Substitutions in a minibinder against a DUF600 family protein

The target is a DUF600 family protein from Gammaproteobacteria.

Target sequence: MENSVENLYLTIAQSIVNSIDDDWSISIIRAELTEGSIEFQSEYIPTLSPEQPKYFDVPFEIFEAFEELHAVTSGTDNNWNRATFSLEPSGSFNIDFEWDQALADEIESLNNE

Starting binder sequence: NFRVKGNLSSDEEFRELAKNPKTAAAFESRLRERLLIEMGLFSKEIVIEDGEITFRLRRLKKQ

This is the structural model for those sequences.
Amino acid sequence: MENSVENLYLTIAQSIVNSIDDDWSISIIRAELTEGSIEFQSEYIPTLSPEQPKYFDVPFEIFEAFEELHAVTSGTDNNWNRATFSLEPSGSFNIDFEWDQALADEIESLNNE
Amino acid sequence: NFRVKGNLSSDEEFRELAKNPKTAAAFESRLRERLLIEMGLFSKEIVIEDGEITFRLRRLKKQ
Repeated sequence: MENSVENLYLTIAQSIVNSIDDDWSISIIRAELTEGSIEFQSEYIPTLSPEQPKYFDVPFEIFEAFEELHAVTSGTDNNWNRATFSLEPSGSFNIDFEWDQALADEIESLNNE
Repeated sequence: NFRVKGNLSSDEEFRELAKNPKTAAAFESRLRERLLIEMGLFSKEIVIEDGEITFRLRRLKKQ
């Protein structure tokens, strides 16, 4: 079987490159998973104006990639509800996965008996 | 909490994209998204607060 997680990182990176019509030195996508939806914040640093971060569009294919990424990477001890993906034009990337307990507690508060 | 690092510079598909970043794939992606929204299968909201932009995306059930 192919390494499907590597394909997901590639898909996210390709979509970022396709979504930025500018010269950039680094891009960042922050994702927060909630019930049935994902909220994204997406910024890049322009090469010519590095003190002025700019936003870029988050297409459906990035949403699909993060859905699948969560499905294949989450487990009993490694669940997450926040992820931060950063990419350099060279192809160097980093992704941090985080569990935000305050967010999880807010959702669970609806399950009182 | 955990971190993954990697480098896609050896991936042939990524290198080709870096040479020609504006591709037909980008156009097809935006067209597909528009169709999914018009068909009621995908929801995309843009929230702007104090100069910050958040994209809220959701897969919808057809109902």

All structures and binding outcomes here are computed, and none comes from an assay.

Is predicted binding tighter or looser after p.Leu8Ala + p.Glu33Asp + p.Phe55Tyr in the binder? Tighter, so this mutant becomes the baseline, the best design so far. Loop residue Ala8 keeps its backbone hydrogen bond to target Gly91 but lets go of Leu10 and Phe93. Asp33, in the second helix, adds contact with target Pro59, while Tyr55, in the third strand, keeps the old partners, including backbone pairing with target Phe40. These small shifts do not show which substitution helps.

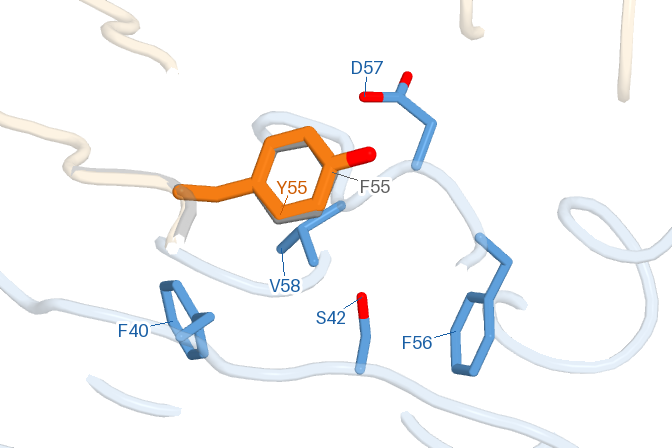
Binder p.Phe55Tyr near target Phe40, Phe56, Asp57 and Val58, with the old side chain gray, the new one orange and target residues blue. The close-ups each come from a single predicted structure, whose polar contacts are dashed; the text counts only contacts that most of the models share.

Does the p.Leu17Phe + p.Phe42Tyr mutant bind less or more avidly than the baseline in the model? Less avidly, and it is set aside. In the first helix, Phe17 trades target Gln14 for Asn18. In the second strand, Tyr42 stays against target Phe60 and Phe63 and adds a hydrogen bond to Glu64. That bond may not repay the cost of taking polar groups out of water, or Phe17 may be too bulky.

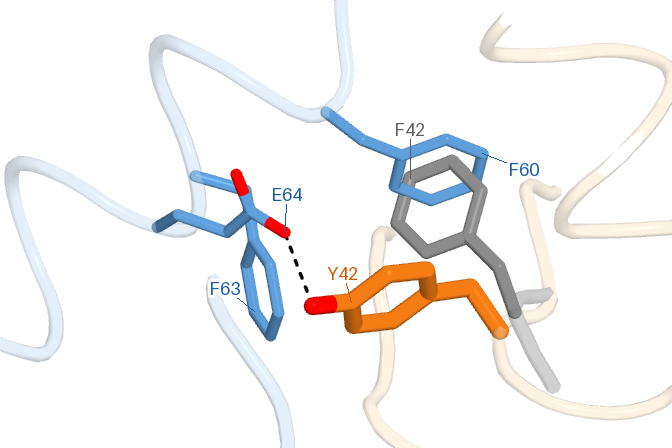
Binder p.Phe42Tyr beside target Phe60, Phe63 and Glu64.

What is the computed verdict on p.Ala18Met + p.Arg59Gln: tighter, looser or the same? Much looser, and the baseline stays. The mutant cannot be placed reliably on the target, so its contacts are unknown. Ala18, in the first helix, only grazes target Val17, whereas Arg59, in the third strand, lies against target Phe63 and forms salt bridges with Glu64 and Glu67. Neutral glutamine cannot supply that charge, making it the likelier cause.

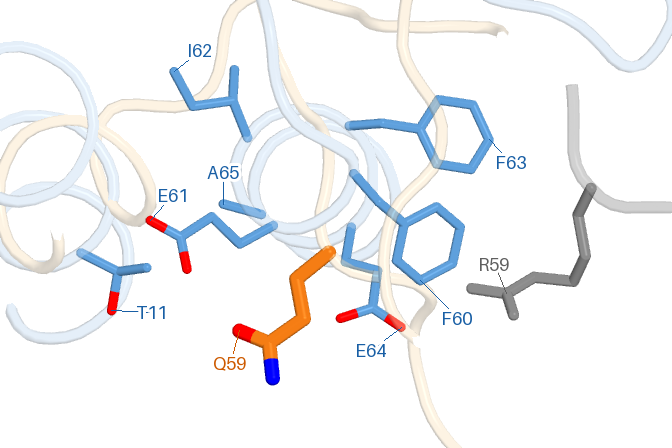
Binder p.Arg59Gln, laid onto the earlier design's pose, near target Phe60, Phe63 and Glu64.

How is p.Val4Ser + p.Arg56Gln predicted to bind compared with the baseline? Far more weakly, and it is dropped. Its position on the target is uncertain. In the baseline, Val4 of the first strand nestles against target Tyr9 and Ile95, and Arg56 of the third forms a salt bridge with target Glu39. Serine is small, polar and less suited to a strand, while glutamine lacks the charge, so either could matter.

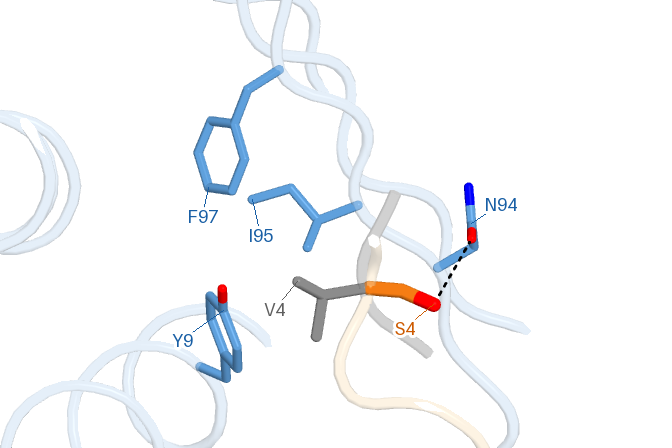
Binder p.Val4Ser with target Tyr9, Asn94, Ile95 and Phe97.

Does p.Arg3Tyr + p.Leu57Met make the modelled binder stickier? No, less sticky, so neither is kept. Tyr3, in the first strand, still touches target Asp96 but cannot form arginine's salt bridge. Met57, in the third strand, keeps the backbone pairing with target Ile38 and the contacts with Phe40 and Phe63, and adds Val58. The lost charge pair or methionine's greater flexibility could explain the decline.

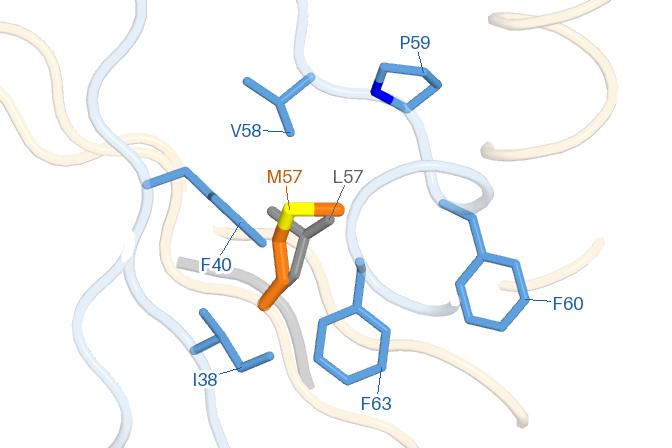
Binder p.Leu57Met among target Ile38, Phe40, Val58 and Phe63.

Is p.Ser9Ala + p.Ala18Leu + p.Glu49Lys + p.Arg56Val expected to strengthen binding? Yes, and this mutant is the new baseline. Leu18 fills space against target Val17 and Pro89. Lys49, in the second strand, forms salt bridges with target Glu32 and Glu39, where glutamate had no lasting partner. Val56 gives up its own bridge to target Glu39 but suits a strand, and loop residue Ala9 remains peripheral. Added nonpolar contact and better charge matching are plausible contributors. Arg56 is dispensable here, which shifts suspicion for the earlier loss toward p.Val4Ser.

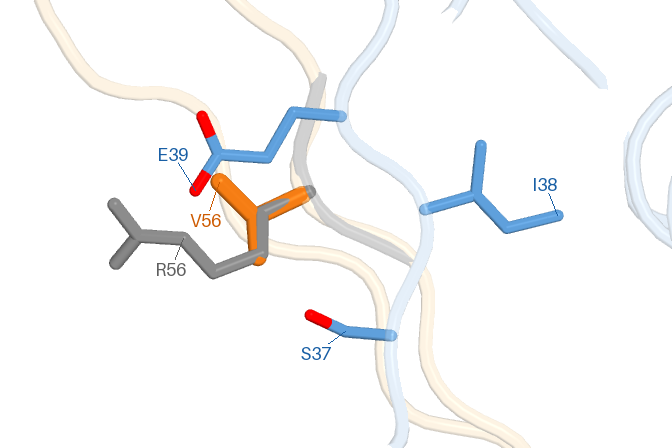
Binder p.Arg56Val opposite target Ser37, Ile38 and Glu39.

Tighter or looser in the prediction after p.Phe2Gln + p.Ala9Ser + p.Leu36Val? Neither, really, and the baseline is unchanged. Gln2, in the first strand, loses the ring's contact with target Phe97 but retains the backbone hydrogen bond. Ser9 only skims target Ser90 and Gly91, and Val36, in the second helix, still reaches target Phe60. These positions seem to have some latitude.

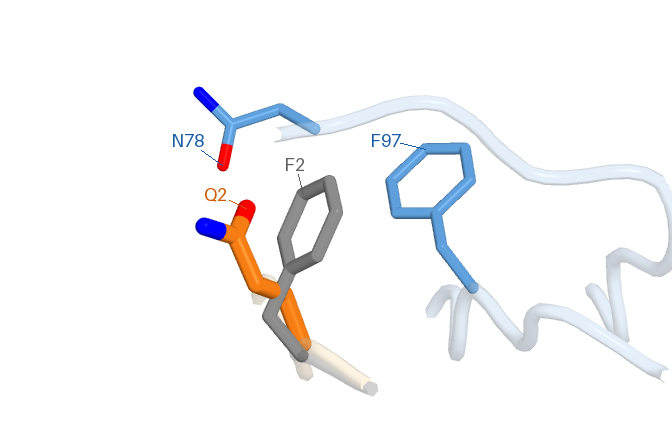
Binder p.Phe2Gln near target Asn78 and Phe97.

Is p.Asp33Glu + p.Tyr55Phe + p.Leu57Phe + p.Lys62Pro computed to bind less or more avidly? Much less avidly, and it is discarded. Glu33 loses target Pro59 and remains near the like charge of Asp57. Phe55 loses tyrosine's hydrogen bond to the backbone of target Phe56. Phe57 spreads onto target Pro59 and Phe60, possibly crowding a site that suits leucine. Pro62, in the tail, makes no lasting contact, like the lysine before it.

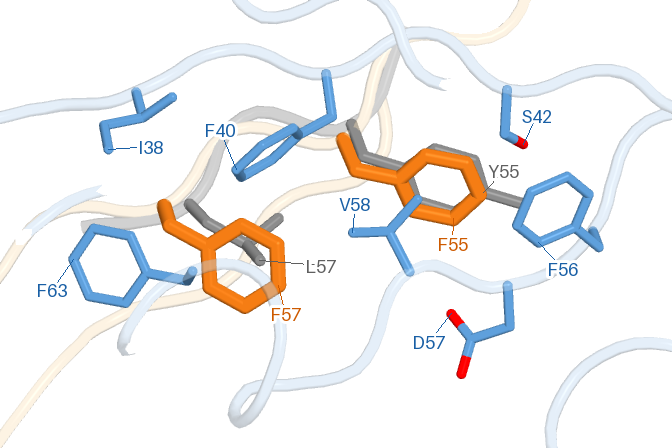
Binder p.Tyr55Phe + p.Leu57Phe with target Ile38, Phe40, Phe56, Val58 and Phe63.

What verdict does the model give p.Gly6Pro + p.Glu13Leu + p.Leu17Phe + p.Ala25Leu? Much looser, so the baseline stands. Proline has no backbone NH, and Pro6 loses the first strand's hydrogen bond to target Phe93. The nearby bond from Ala8 to target Gly91 also goes, suggesting that the pairing frays. Leu13, in the first helix, leaves target Gln14, while Phe17 stays against it. Leu25, in the second helix, touches target Asn18 in place of a backbone hydrogen bond.

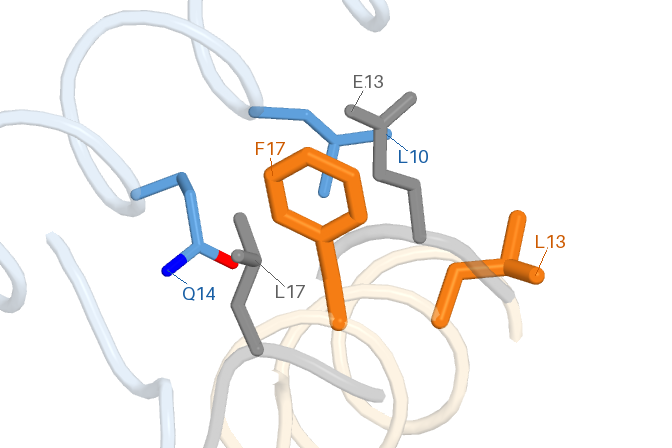
Binder p.Leu17Phe + p.Glu13Leu near target Leu10 and Gln14, with the old binder laid onto the new pose.

How does modelled binding of p.Asp11Tyr + p.Glu13Asp + p.Lys44Ile compare with the baseline? It is far weaker, and the mutant is not kept. No dependable arrangement of the complex emerges. In the baseline, loop residue Asp11 hydrogen-bonds to target Gln14, which Glu13 also touches. Lys44, in the second strand, pairs with target Asp57 and bonds to the backbone of Val58. Isoleucine can do neither, a plausible cost, though the other substitutions may share responsibility.

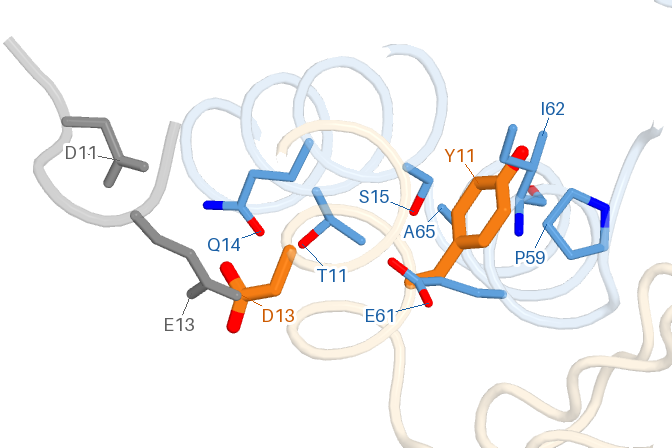
Binder p.Asp11Tyr + p.Glu13Asp, laid onto the earlier design's pose, near target Thr11, Gln14 and Ser15.

Is the binder predicted to be stickier with p.Asp33Glu + p.Ile53Val + p.Tyr55Ile? No, less sticky, and the baseline remains. Glu33 again loses target Pro59. Val53, in the third strand, still touches the target's Tyr55. Ile55 preserves the backbone pairing with target Phe40 but loses both the contact and the hydrogen bond with Phe56. A short, branched side chain may cover this surface less well than tyrosine.

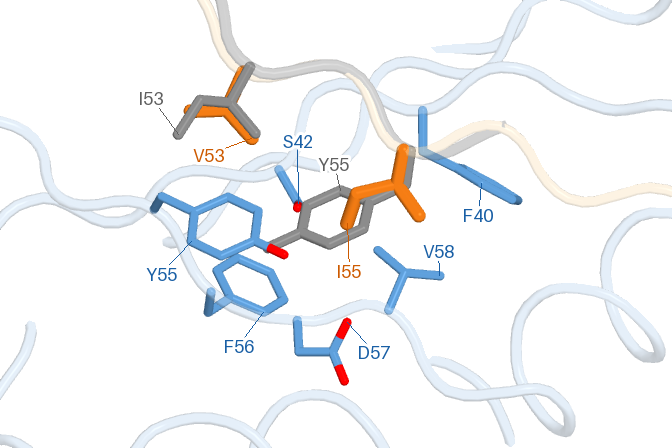
Binder p.Tyr55Ile + p.Ile53Val beside target Phe40, Tyr55, Phe56 and Val58.

Should p.Ala8Phe + p.Lys49Glu + p.Tyr55Phe + p.Leu57Phe strengthen binding, going by the model? No, it weakens it, and is left behind. Phe8 gains target Tyr9, Leu10, Ala13 and Phe93, and Phe57 again widens its reach. However, Glu49 forfeits the salt bridges to target Glu32 and Glu39, and Phe55 loses the bond to target Phe56. The extra nonpolar contact apparently fails to compensate, or itself causes crowding.

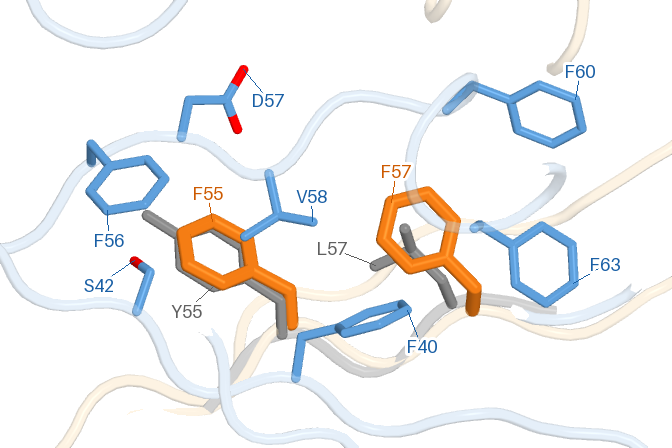
Binder p.Tyr55Phe + p.Leu57Phe against target Phe40, Phe56, Phe60 and Phe63.

Is computed binding tighter or looser after p.Phe42Leu + p.Ile53Val + p.Tyr55Ile? Looser, so nothing carries forward. Leu42 holds target Phe60 but no longer reaches Phe63, suggesting that a ring spans the pair better. Val53 keeps its partner, and Ile55 again loses target Phe56. The substitutions at 53 and 55 also appeared together in an earlier weaker mutant, so Leu42 cannot be singled out.

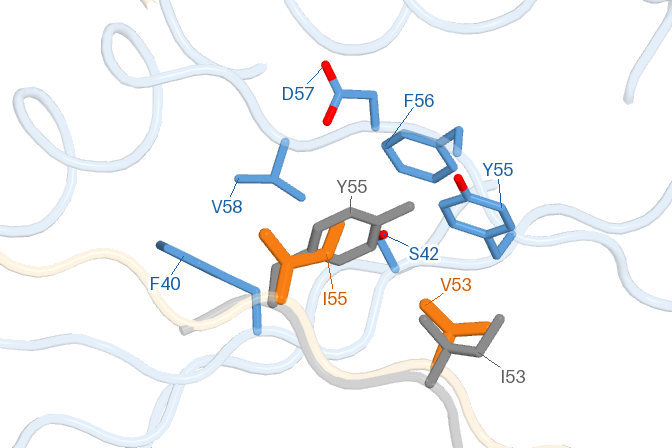
Binder p.Tyr55Ile + p.Ile53Val with target Ser42, Tyr55, Asp57 and Val58.

Would p.Ala9Val + p.Asp11Gly + p.Phe42Trp + p.Arg59Lys be expected to bind less or more avidly? Far less avidly, and the baseline holds. Val9 picks up target Leu10, while Gly11 loses that contact and the bond to Gln14. Trp42 extends to target Glu64. Lys59 keeps the salt bridge to target Glu67 but loses Glu64 and Phe60. Tryptophan may crowd this corner, and glycine may leave the loop too flexible.

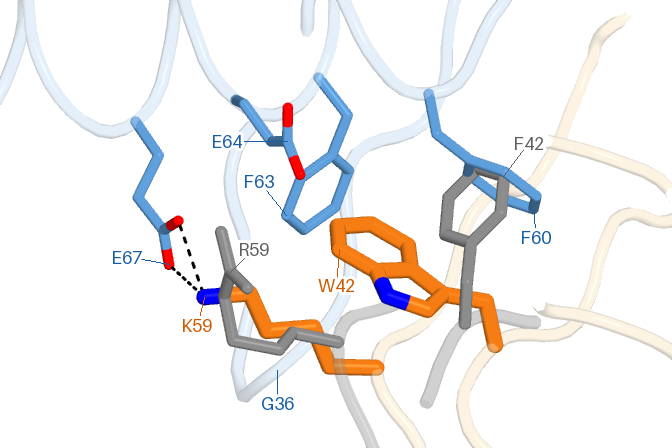
Binder p.Arg59Lys + p.Phe42Trp near target Phe60, Phe63, Glu64 and Glu67.

Tighter, looser or the same: what is predicted for p.Ala8Leu + p.Tyr55Phe + p.Leu57Phe? Looser, and it is passed over. Leu8 regains target Leu10 and Phe93, but binder Asp11 and Glu13 come away from target Gln14, as they did with Phe8. Bulk at position 8 may displace the adjoining loop and helix. Phe55 again lacks the bond to target Phe56, and Phe57 again adds Pro59 and Phe60 without a net gain.

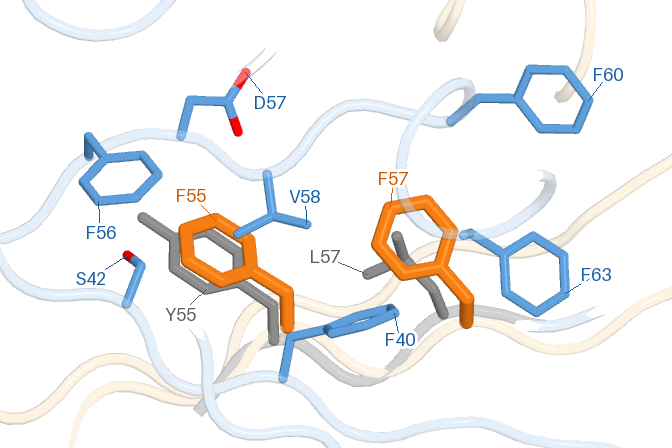
Binder p.Tyr55Phe + p.Leu57Phe alongside target Phe40, Asp57, Val58 and Phe60.

How does p.Leu36Phe + p.Arg58Tyr bind in the model, relative to the baseline? Far more weakly, and it is abandoned. Phe36 still meets target Phe60. Tyr58 leaves target Ser37 and takes over Leu57's usual partners, pairing with the backbone of target Ile38 and lying against Phe40, Val58 and Phe63. This suggests that the third strand slips out of register. Binder Thr54 also loses its hydrogen bond to target Gln41.

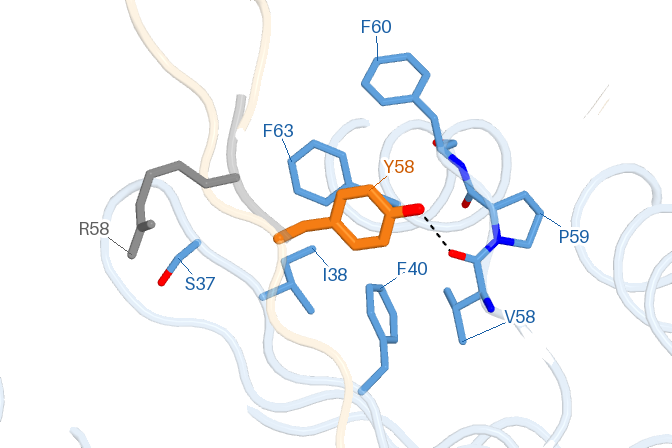
Binder p.Arg58Tyr among target Ser37, Ile38, Phe40, Val58 and Phe63.

Does p.Asn1Ser + p.Ala8Leu + p.Asp33Glu + p.Tyr55Phe give a stickier binder in the calculation? No, a less sticky one, and the baseline is retained. Ser1, at the chain's start, loses a hydrogen bond to the backbone of target Trp99. The others restore starting residues: Leu8 touches target Leu10 and Phe93, Glu33 loses Pro59, and Phe55 loses the bond to Phe56. The result supports the first mutant's substitutions as a group.

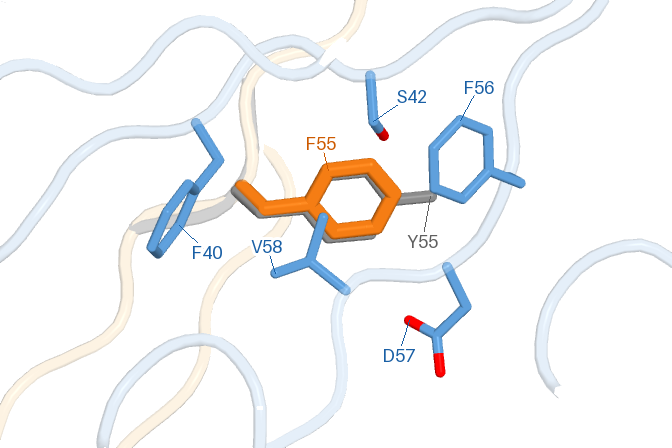
Binder p.Tyr55Phe by target Phe40, Ser42, Phe56 and Asp57.

Is p.Leu17Ala + p.Lys61Pro likely to strengthen predicted binding? Yes, and it becomes the baseline. Ala17 touches target Val17 in place of Gln14, and binder Glu13 gains a hydrogen bond to that glutamine. Binder Asp33 and Ile37 gain contact with target Phe60, though Arg59 loses its bridge to Glu64. A small residue 17 may let the helix settle better, consistent with both weaker Phe17 mutants. Pro61 makes no lasting contact but could help by stiffening the tail.

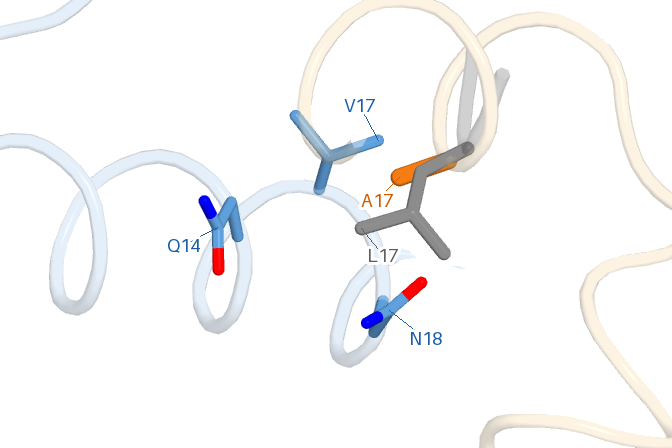
Binder p.Leu17Ala near target Gln14, Val17 and Asn18.

Tighter or looser, as modelled, after p.Asn1His + p.Phe14Trp + p.Leu36Tyr? Much looser, and the baseline stays. His1 and Tyr36 keep their contacts with target Glu98 and Phe60, respectively. Trp14, in the first helix, reaches target Pro89 and bonds to its backbone but leaves Ala13 and Gln14, and binder Asp11 and Glu13 lose contacts with that glutamine too. The larger ring may shift the helix, although an aromatic residue 36 also accompanied an earlier large loss.

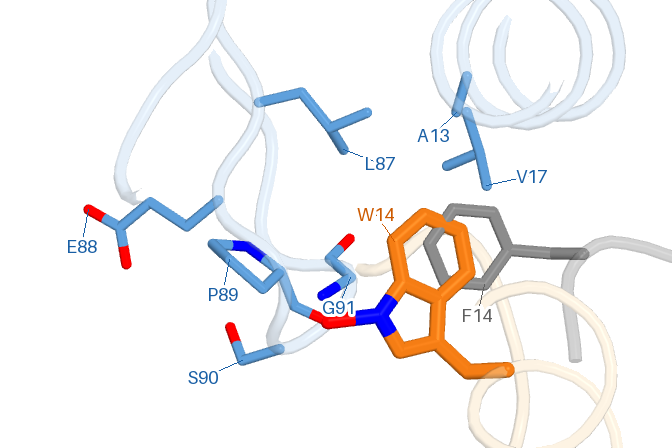
Binder p.Phe14Trp near target Val17, Leu87, Pro89 and Gly91, with the old binder laid onto the new pose.

Which design is best overall? The one carrying p.Leu8Ala + p.Ser9Ala + p.Leu17Ala + p.Ala18Leu + p.Glu33Asp + p.Glu49Lys + p.Phe55Tyr + p.Arg56Val + p.Lys61Pro. It is predicted to bind far better than the start, and its interface is modelled with confidence.

Final binder sequence: NFRVKGNAASDEEFREALKNPKTAAAFESRLRDRLLIEMGLFSKEIVIKDGEITYVLRRLPKQ

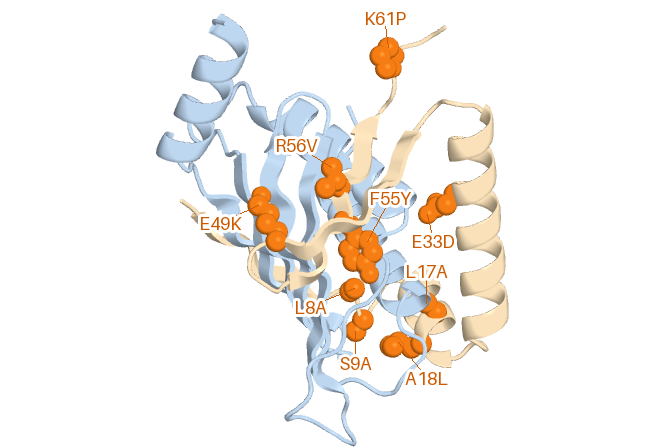
The whole final complex, with the target pale blue, the binder pale orange and side chains that differ from the start as orange spheres.

What does this target want from a binder? The predictions favor backbone pairing along its exposed strand edges. Binder Phe2, Val4, Gly6 and Ala8 pair with target Phe97, Ile95, Phe93 and Gly91, while binder Tyr55 and Leu57 pair with target Phe40 and Ile38.

They also favor nonpolar side chains of the proper size: binder Val4 against target Tyr9 and Ile95, Phe14 and Leu18 around target Val17, and Phe42 and Leu57 against target Phe60 and Phe63. Alanine suits binder positions 8 and 17, aspartate 33, tyrosine 55, and leucine or valine 36. Positive charges at binder 3, 44, 49 and 59 complement target Asp96, Asp57, Glu39 and Glu67, and binder Asp11 and Glu13 hydrogen-bond to target Gln14.

The predictions discourage proline in the paired first strand, a small polar residue at binder position 4, removal of those positive charges, and added bulk at 8, 14, 17, 36, 42 or 57. More contact alone often fails to improve predicted binding. Because every substitution comes with others, each preference remains an inference.